The target is the glycine betaine monooxygenase reductase subunit (bmoB) of Chromohalobacter israelensis.

Target sequence: MTQNFFNPVTTQTWTNGRHNVRCVKVIQETWDVRTFCFMADQPVLFFFKPGQFVTLELEIDGEAVMRSYTISSSPSVPYSFSITVKRLPDGRVSNWLHENLQVGSELVVHGPVGDFNVIDYPADKVLMLSGGVGVTPLMSMTRWFFDTNANVDLQFVHSARTPRDIIFHRELEHIFSRIPDFRLHIVCERGDESGEPWAGFRGYLAQAMLELMVPDYLEREIFCCGPTPYMKAVKQVLKSNGFDMSHYHEESFGATPADVRADVEELAEQAEAEMEAVDTADMLQVEFSNSGKSIRIMPEETVHAAAAKLGLHIPKACGMGICGTCKVKKLAGEVTMEHNGGITEEDEADGYILSCCSTPKSHVAIEF

Starting nanobody, numbered sequentially rather than by an antibody scheme: EVQLVESGGRLVRTGGSLRLSCAASGFTFDYYSMGWFRQAPGKEREVVAAISSEGGYTWHADFVKGRFTISRDNAKNTVYLQMNSLKPEDTAVYYCAREDSYYFGESDYWGQGTQVTVSS

Modelled complex:
């Protein structure tokens, strides 16, 4: 039997796509919430942007079902990834997972994907707003900030029904007690059914309460996740107080409701108007053959940036041509590659390039 | 089995009022956020309003804000949509749904809907 070991220098990271994974651990977080940890059978590093999600491909009662869950683990420990699932009474997917997913279970996931993440929106001052199990992507972000010693002023406001429903409560208290610039605020709708008083804030998150907890909330980059009515209510409070919504980010996945669809259509109209104003004579096509996607970019844009515009995830660590994590195979065309030792002459001879520091000189095709 | 039964839709004059009800059964109603959706002929279904499991958070789409109010009575397992100042463009089949994910676009169960027609 041959054992496969992680080699952090050469073990490949996963990319957006379809993956076979195996459950390796199940953790009971609260009376109705579990965390499921997954690994691949071959060594894989599960890097992602904290806040991103996967979509589970399941079969329930003979029917194919797809359901998205945010990755609750941090990419700072990339040897596995986790999702955290609240069991809804009489819920179809959540109950099936709690009843059927155990250590050793195999399943298929799609991803990682999602624009809701802390990497793409760096800021010195952050506010996280979560309701219920919506804490999960924000927990990934918090673990990442803590594990990487991020220099960020972090305010975290979590809303739960009762004190026993606070997901990750002990770990949150631990993390937030250790960092002076980290502050945790918990709001419970009701007290504990056991009769013990809840000493923190009670009720529903409202503007007055938010002002008390985080007086400078209008100056922060805001990440929000929770049940749909919670997120919509938060958005309304922010808009009505003149918050610059370009600094507001919320989790959005699944089917497209009218509001989300209208936002997408508006962005598409803006993009189309900008394209009509741009002379495309100097643009070059970058084709990604495995995905079947292509885009025209300016010659000074990188292959990695082209992939990102198409929603394709090419791994990138240093971005300066040193580490080699952005290496992809070029099938056709020519690029200018300015690297700092992150690629060997043998790799170049075999058609590989570093996408993060490669710009097109012609139309190119990438095996990705 | 999970059931959602909408009622109260009818023909009403422009400027009129109407209250829709959705009776829920077969599940633990107060654990779920609920929403109202509508679908006009030839158009895609759109979310109208949403309410959290215990009613503390409500939201209404901009095209109905100030005119429609979502509410729920967890003792009766019922969600309501009070519709005031109705316009002809509010004509649609109205559906209630429960949230089976963070986002109302992922609902495993839908009712049959109730027709609302607003005449000029």
């Amino acid at each position: 039997m041959t054992q496969n070991f992680f080699n952090p220098v050469t073990t490949q990271t996963w990319t957006n796509g379809r993956h076979n994974v195996r459950c390796v651990k199940v953790i009971q977080e609260t009376w109705d919430v579990r965390t499921f940890c997954f690994m691949a059978d071959q060594p894989v590093l599960f890097f992602f942007k904290p806040g991103q999600f996967v979509t589970l491909e399941l079969e329930i009662d003979g029917e194919a079902v797809m359901r998205s869950y945010t990755i609750s683990s941090s990419p700072s420990v990339p040897y596995s990834f986790s999702i955290t699932v609240k069991r809804l009474p009489d819920g179809r997917v959540s109950n099936w997972l709690h009843e059927n997913l155990q250590v050793g279970s195999e399943l298929v996931v799609h991803g990682p994907v999602g624009d809701f993440n802390v990497i793409d929106y760096p800021a010195d001052k952050v506010l996280m707003l979560s309701g219920g199990v919506g804490v999960t992507p924000l927990m990934s972000m918090t673990r990442w900030f803590f594990d990487t010693n991020a220099n960020v002023d972090l305010q975290f406001v979590h809303s739960a029904r009762t004190p026993r429903d606070i997901i990750f409560h002990r770990e949150l208290e631990h993390i937030f007690s250790r960092i002076p610039d980290f502050r945790l605020h918990i709001v419970c709708e009701r007290g504990d059914e056991s009769g013990e008083p809840w000493a923190g804030f009670r009720g529903y998150l409202a503007q007055a309460m938010l002002e008390l907890m985080v007086p400078d909330y209008l100056e922060r980059e805001i990440f929000c996740c929770g049940p749909t009515p919670y997120m919509k209510a938060v958005k309304q409070v922010l808009k009505s107080n003149g918050f610059d919504m370009s600094h507001y980010h919320e989790e959005s996945f699944g089917a497209t409701p009218a509001d989300v669809r209208a936002d997408v259509e508006e962005l598409a109209e803006q993009a189309e108007a900008e394209m009509e104003a741009v002379d495309t004579a100097d643009m070059l096509q970058v084709e990604f053959s495995n995905s079947g996607k292509s885009i025209r970019i300016m010659p000074e844009e990188t292959v990695h940036a082209a992939a990102a515009k198409l929603g394709l995830h090419i791994p990138k660590a240093c971005g300066m041509g040193i580490c080699g994590t952005c290496k992809v195979k070029k099938l056709a065309g020519e690029v200018t590659m300015e690297h700092n030792g992150g690629i060997t002459e043998e790799d170049e001879a075999d058609g590989y390039i570093l996408s993060c520091c490669s710009t097109p000189k012609s139309h190119v095709a990438i095996e990705f | 089995e999970v059931q959602l039964v909408e009622s109260g839709g009818r023909l009403v004059r422009t400027g009129g009022s109407l209250r829709l009800s959705c009776a829920a059964s077969g599940f633990t109603f107060d654990y779920y956020s609920m929403g109202w959706f509508r679908q006009a002929p030839g158009k895609e279904r759109e979310v109208v309003a949403a309410i959290s499991s215990e009613g503390g958070y409500t939201w209404h789409a901009d095209f109905v804000k100030g005119r429609f109010t979502i509410s729920r009575d967890n003792a009766k397992n019922t969600v309501y949509l009070q519709m005031n100042s109705l316009k002809p463009e509010d004509t649609a089949v109205y559906y209630c749904a429960r949230e089976d994910s963070y986002y109302f676009g992922e609902s495993d169960y839908w009712g049959q809907g109730t027709q609302v027609t607003v005449s000029s």

All structures and binding changes described here are computed predictions, not experimental observations.

If the binder takes on Y31L, Y32V, I51W and G56I, its engagement with the target is predicted to be severely impaired. In the starting design, binder Tyr31 rests against target Trp31 and Pro89, while binder Tyr32 meets target Leu88 and Pro89 and hydrogen-bonds to the Pro89 backbone. The mutant cannot be placed reliably on the target, so the cause could be the loss of these rings, the added bulk in CDR2, or both. The starting sequence remains the working design.

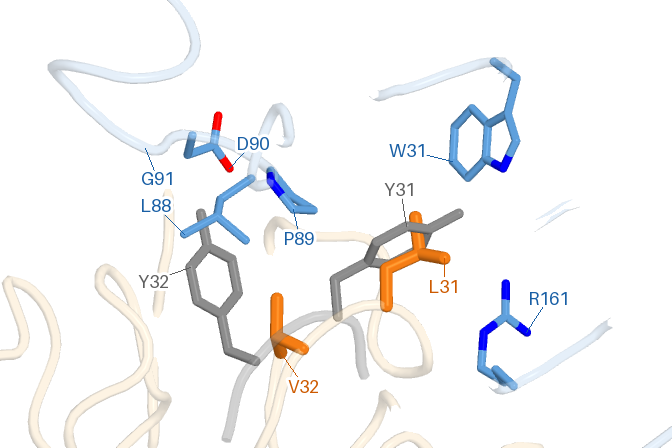
Y31L and Y32V near target Trp31, Leu88 and Pro89, with old side chains in gray, new ones in orange and target residues in blue. Here and below, any dashes link polar atoms that lie close in one sampled model; the description keeps to bonds found in a majority of the models.

With A50D, S53D, Y102E, S107Y and Y109H, predicted affinity improves greatly over the working design. The pose shifts, and binder residue 102 leaves target Val133 and Phe253 for a salt bridge with Arg67 and hydrogen bonds to Tyr69 and Ser94. Binder Asp100 also pairs with target Arg67, and binder Asp50 with target Lys232. Matching these positive charges plausibly outweighs placing binder Asp53 near the like charge of target Glu189, although no mutation is tested alone. All five are carried forward.

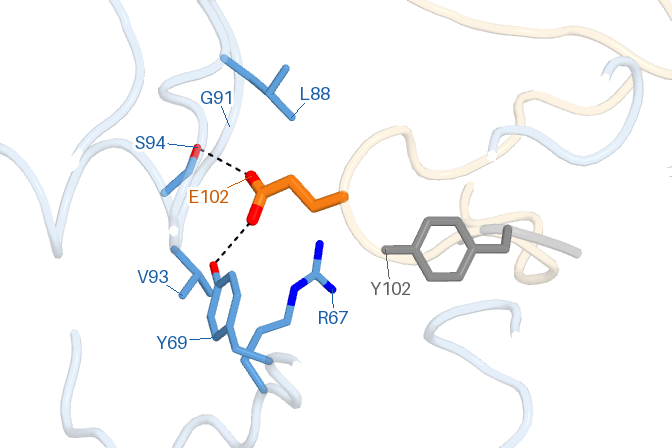
Y102E among target Arg67, Tyr69 and Ser94, with the old binder laid onto the new pose.

The predicted outcome of Y31E and D50M is no real change in binding. Binder Glu31 trades contact with target Pro89 for salt bridges to Lys86 and Arg161, whereas binder Met50 loses the bridge to target Lys232 and lies against Thr228 and Pro229. Gains and losses may cancel, and the working design is unchanged.

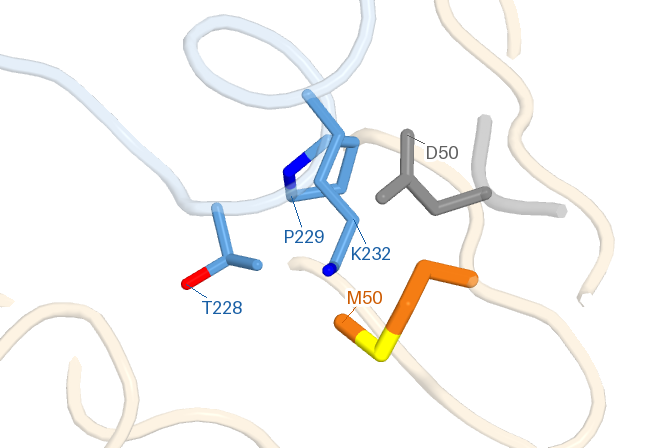
D50M beside target Thr228, Pro229 and Lys232.

The binder is next changed by D53S and S101D, with no net effect on modelled binding. Binder Ser53 removes the like charge near target Glu189, and binder Asp101 forms a salt bridge with target Lys86. Both look favorable, but the cost of stripping water from the new carboxylate may offset them. Neither is kept.

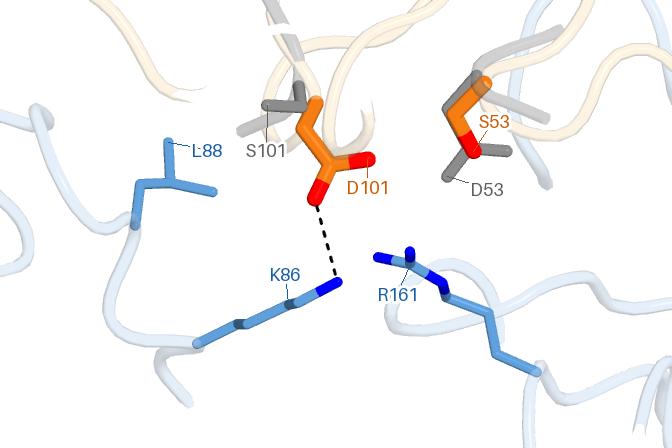
S101D and D53S with target Lys86, Leu88 and Arg161.

After G35S, D53W and Y103E, the binder is expected to bind slightly tighter. Binder Trp53 replaces a repulsion from target Glu189 with a hydrogen bond and lays its ring against target Arg161 and Pro227. Binder Glu103 gives up target Ser68 and Phe253 but reaches Ala255 and the Thr256 backbone, while binder Ser35 makes no lasting contact. The tryptophan is a plausible but unproven source of the gain. This mutant becomes the working design.

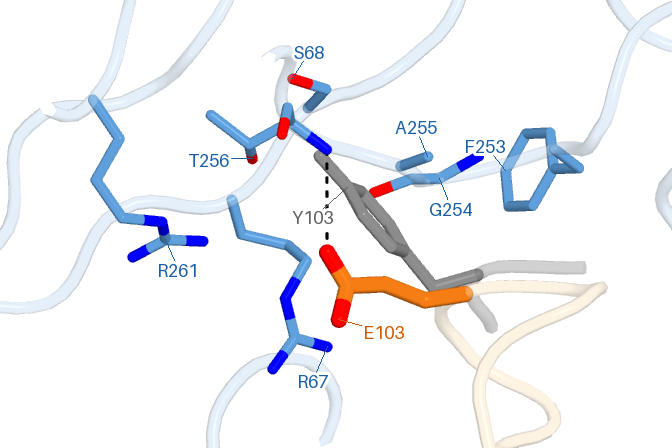
Y103E near target Arg67, Ser68, Ala255 and Thr256.

If the binder acquires Y31W and E103H, its engagement is predicted to be preserved. Binder Trp31 keeps target Pro89 and adds the target's own Trp31. Binder His103 returns to target Ser68 and Phe253, hydrogen-bonding to Arg67 and the Ser68 backbone. Losses elsewhere, including the contact of binder Trp53 with target Pro227, may balance these additions, and the pair is not adopted.

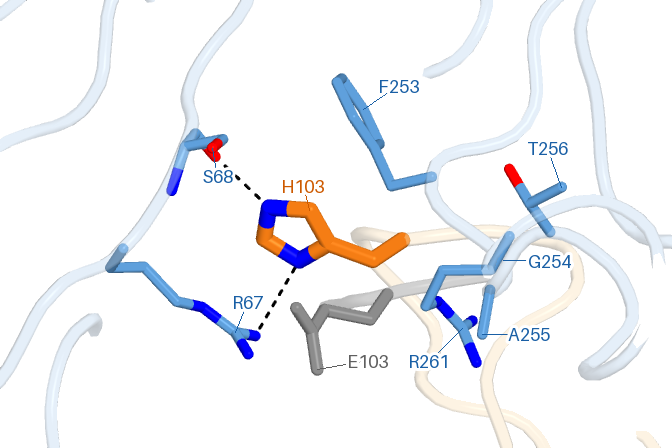
E103H beside target Arg67, Ser68 and Phe253.

With F27R and E103H, computed affinity rises slightly above that of the working design. Binder His103 makes the same contacts as in the preceding mutant, and binder Glu102 again recovers its hydrogen bond to target Tyr69. Binder Arg27 has no stable partner, where phenylalanine only grazed target Asp90. The contacts do not clearly show why this pairing fares better, but both mutations are carried forward.

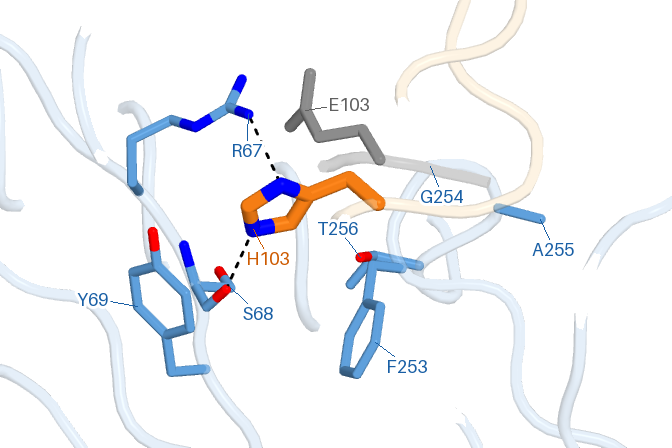
E103H with target Arg67, Ser68, Tyr69 and Phe253.

The outcome of R27F, S52N and G55S is a large predicted loss of binding. Binder Phe27 touches target Asp90, binder Asn52 sits against target Pro229 as serine did, and binder Ser55 stays off the target. These contacts do not explain the loss, although the larger asparagine may fit poorly beside the proline. The mutant is discarded.

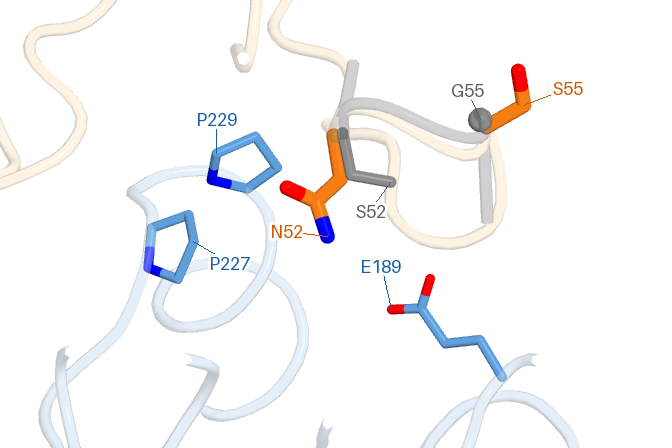
S52N and G55S near target Glu189, Pro227 and Pro229.

The binder is changed by F104W alone, and predicted binding is impaired. Binder Phe104 occupies a largely nonpolar patch formed by target Val133, Gly134, Cys225, Gly226 and Pro227. Tryptophan exchanges Cys225 for target Phe253, while binder Asp100 loses its salt bridge to target Arg67 and binder Glu102 loses target Tyr69. The larger ring appears to disturb the rest of CDR3, and phenylalanine stays.

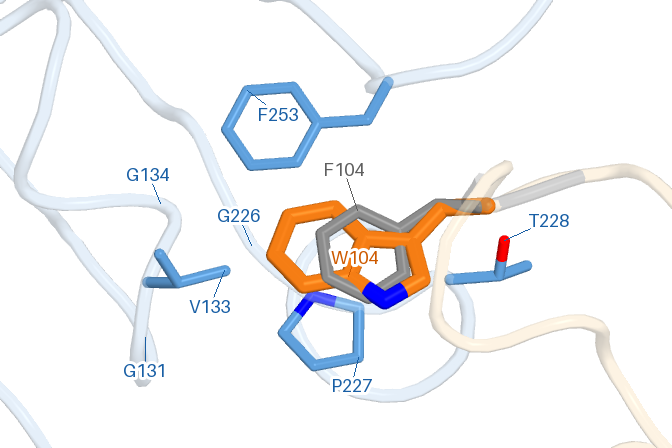
F104W among target Val133, Pro227 and Phe253, with the old binder laid onto the new pose.

After R27F and F104Y, the binder is expected to bind as before. Binder Phe27 again meets target Asp90. Binder Tyr104 keeps target Val133, Gly226 and Pro227, giving up Gly134 and Cys225 while hydrogen-bonding to the Val133 backbone. The patch thus seems to accept a hydroxyl more readily than a second ring. The working design stands.

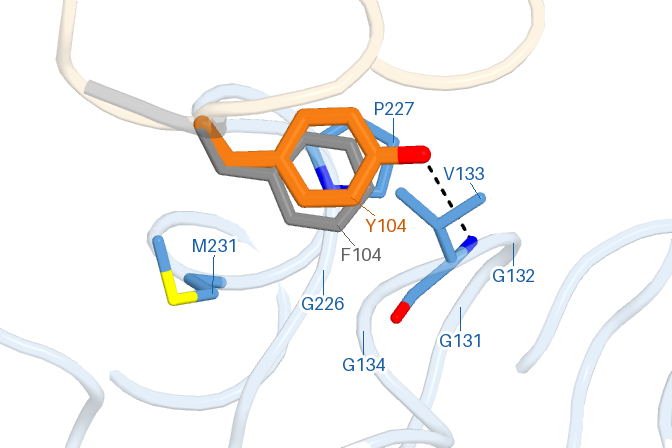
F104Y near target Val133, Gly226 and Pro227, with the old binder superposed on the new pose.

If the binder takes on R27F, E54D and G55T, its modelled engagement is essentially preserved. Binder Glu54 bridges to target Arg161 and Arg190 but lies near Glu189. The shorter aspartate keeps only the Arg190 bridge, avoids the like charge and hydrogen-bonds to target Tyr204, apparently an even trade. Binder Thr55 finds no partner, and none of the three mutations is retained.

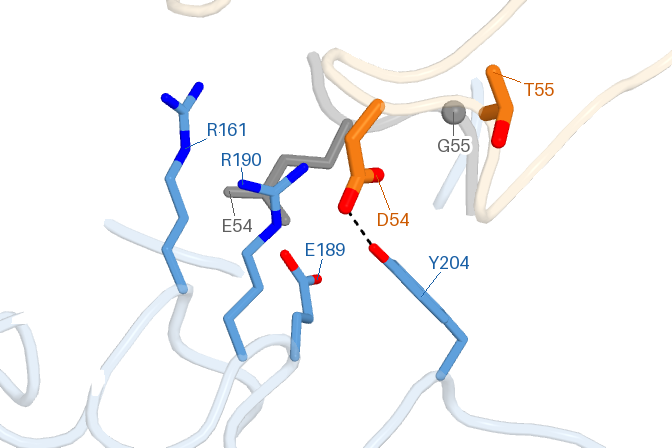
E54D and G55T with target Arg161, Glu189, Arg190 and Tyr204.

With R27F, S52N and S101H, predicted affinity falls below that of the working design. Binder His101 keeps target Leu88 and hydrogen-bonds to the Lys86 backbone, but the neighboring binder Glu102 loses its own contact with Leu88. Binder Asn52 still touches target Pro229. Its presence in another weakened mutant casts suspicion on it, though the histidine's bulk may contribute. The mutant is set aside.

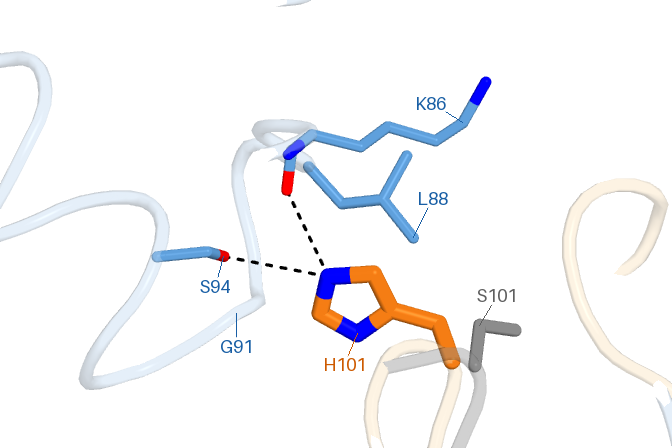
S101H beside target Lys86 and Leu88, with the old binder laid onto the new pose.

The outcome of R27F, E54D, G55S and Y107F is a slight gain in predicted binding. Binder Phe27 contacts target Asp90, and binder Asp54 engages target Arg190 and Tyr204 while remaining near Glu189. Binder Ser55 and Phe107 make no persistent contact, so the gain is hard to assign. Because R27F and G55S are tolerated here, S52N becomes the likeliest cause of the earlier large loss in their company. This mutant is the new working design.

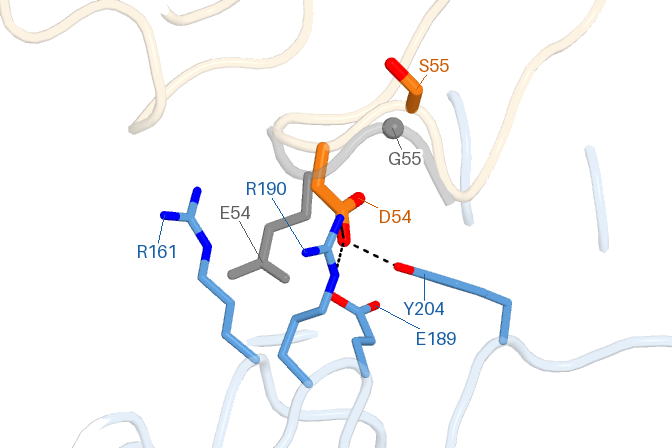
E54D and G55S near target Arg161, Glu189, Arg190 and Tyr204.

The binder is then changed by T58V, with no net effect on computed binding. Neither threonine nor the similarly sized valine holds a contact with the target, and the few contacts that come and go elsewhere seem not to matter overall. Threonine is kept.

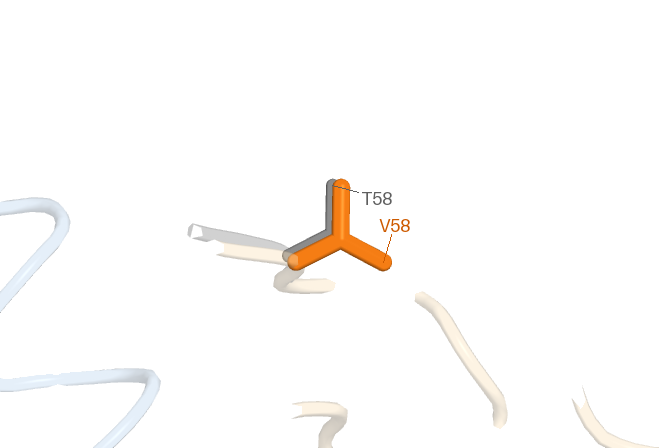
T58V, with no target residue close enough to be drawn.

After Y31W, the binder is predicted to bind much as before. The larger ring spreads from target Pro89 onto target Trp31, Lys86 and Leu88, and the binder backbone keeps its hydrogen bond to target Arg161. Extra contact at this position seems to bring little benefit, and tyrosine remains.

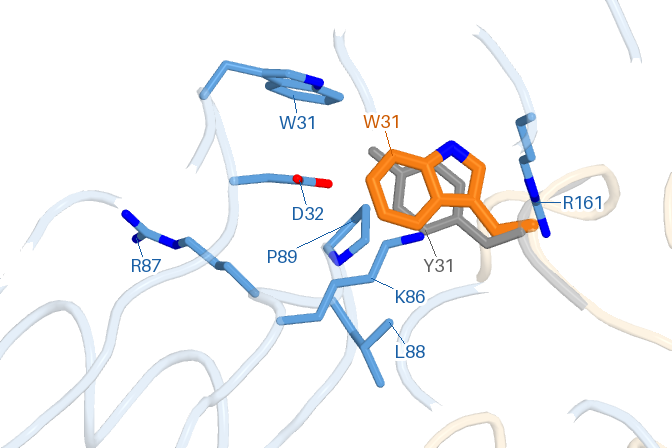
Y31W among target Trp31, Lys86, Leu88 and Pro89.

If the binder takes on S101A, its engagement is predicted to be enhanced. Both side chains lie against target Leu88, so no new contact accounts for the gain. A reasonable inference is that a small nonpolar group suits the leucine and avoids burying a hydroxyl, which fits the lack of improvement in mutants carrying aspartate or histidine here. Alanine enters the working design.

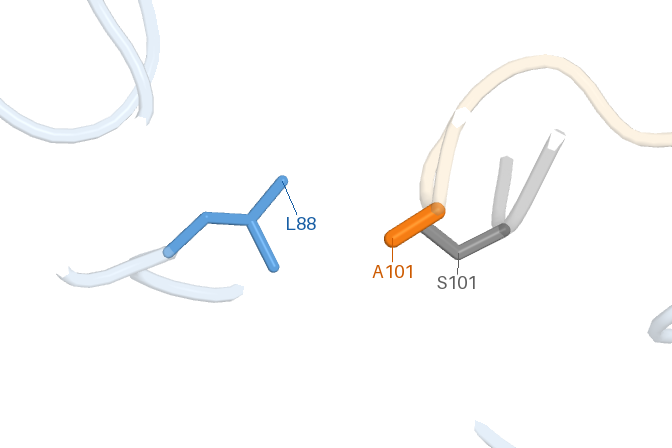
S101A beside target Leu88.

With Y31F, A101S and F107Y, modelled affinity is slightly diminished. Binder Phe31 keeps target Pro89 but loses Lys86, binder Tyr107 only brushes target Thr228, and binder Ser101 returns a hydroxyl to the side of target Leu88. Undoing the alanine could be enough to explain the decline. The working design is retained.

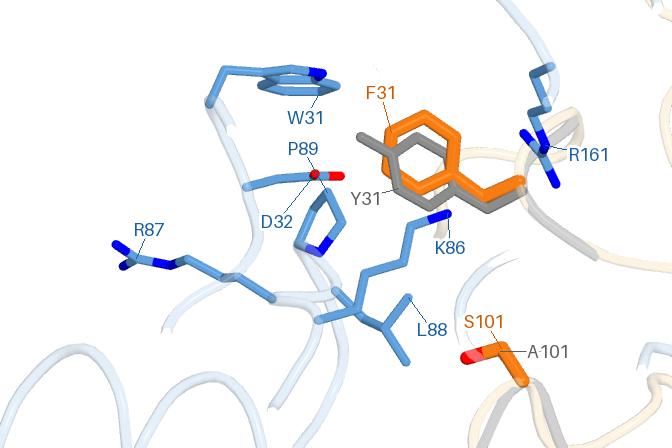
Y31F and A101S with target Lys86, Leu88, Pro89 and Arg161.

The outcome of S33T, A101S and F107Y is a predicted loss of binding. Binder Thr33 meets target Pro229 as serine did, but binder Glu99 loses contact with target Pro227. The decline is clearer than in the preceding mutant, which shares two of these mutations, suggesting that an extra methyl group is unwelcome beside Pro229. The mutant is not adopted.

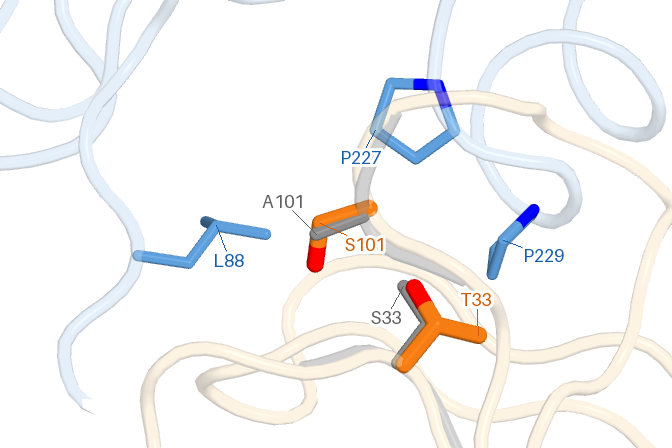
S33T and A101S near target Leu88, Pro227 and Pro229.

The binder is changed by D100Y, and what follows is a severe impairment of predicted binding. Binder Tyr100 hydrogen-bonds to target Arg67 and touches Leu88, but the aspartate's salt bridge to Arg67 disappears, as does that of binder Glu102. The added contacts apparently cannot replace these charge pairs, and aspartate stays.

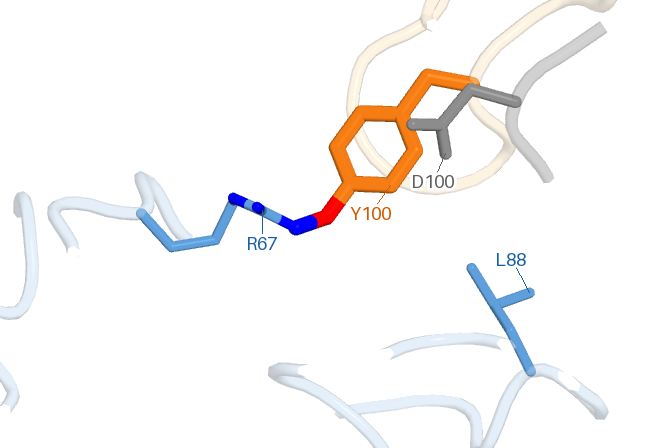
D100Y beside target Arg67 and Leu88.

The best design overall is the working design established by S101A, which is predicted to bind far better than the starting nanobody, with a confidently modelled interface. Relative to the start it carries G35S, A50D, S53W, E54D, G55S, S101A, Y102E, Y103H, S107F and Y109H.

Final sequence: EVQLVESGGRLVRTGGSLRLSCAASGFTFDYYSMSWFRQAPGKEREVVADISWDSGYTWHADFVKGRFTISRDNAKNTVYLQMNSLKPEDTAVYYCAREDAEHFGEFDHWGQGTQVTVSS

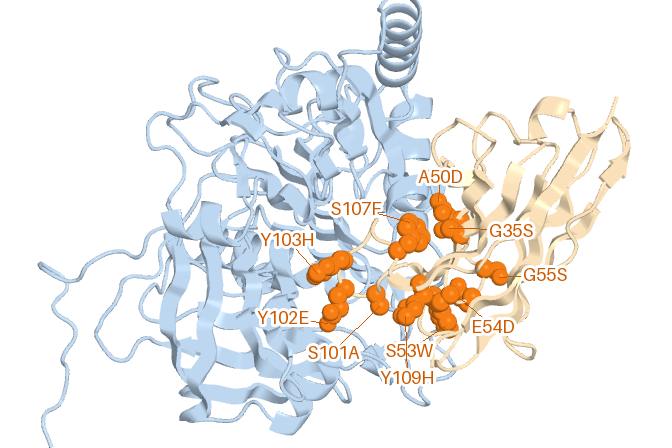
The final complex, with the target in pale blue, the binder in pale orange and side chains that differ from the start as orange spheres.

Against this target, the predictions favor acidic side chains placed at particular basic residues: binder Asp100 and Glu102 at target Arg67, and binder Asp50 at target Lys232. They also favor a small nonpolar residue at binder position 101 against target Leu88, and phenylalanine or tyrosine at binder position 104 against target Val133 and Pro227. The rest of the interface is carried largely by binder Tyr31, Tyr32 and Arg98 around target Pro89 and Asp90, binder Trp53 at target Arg161 and Glu189, binder Tyr57 at target Tyr204 and Pro229, binder Glu99 at target Thr228, and binder His103 at target Ser68 and Phe253.

The predictions disfavor trading the charge at binder position 100 for an aromatic ring, placing tryptophan at position 104 and, less certainly, enlarging binder Ser33 or Ser52 beside target Pro229. Additional salt bridges or larger rings do not by themselves raise predicted affinity, and the safer choices appear to be those that fit the available space and leave the charge pairs at target Arg67 intact.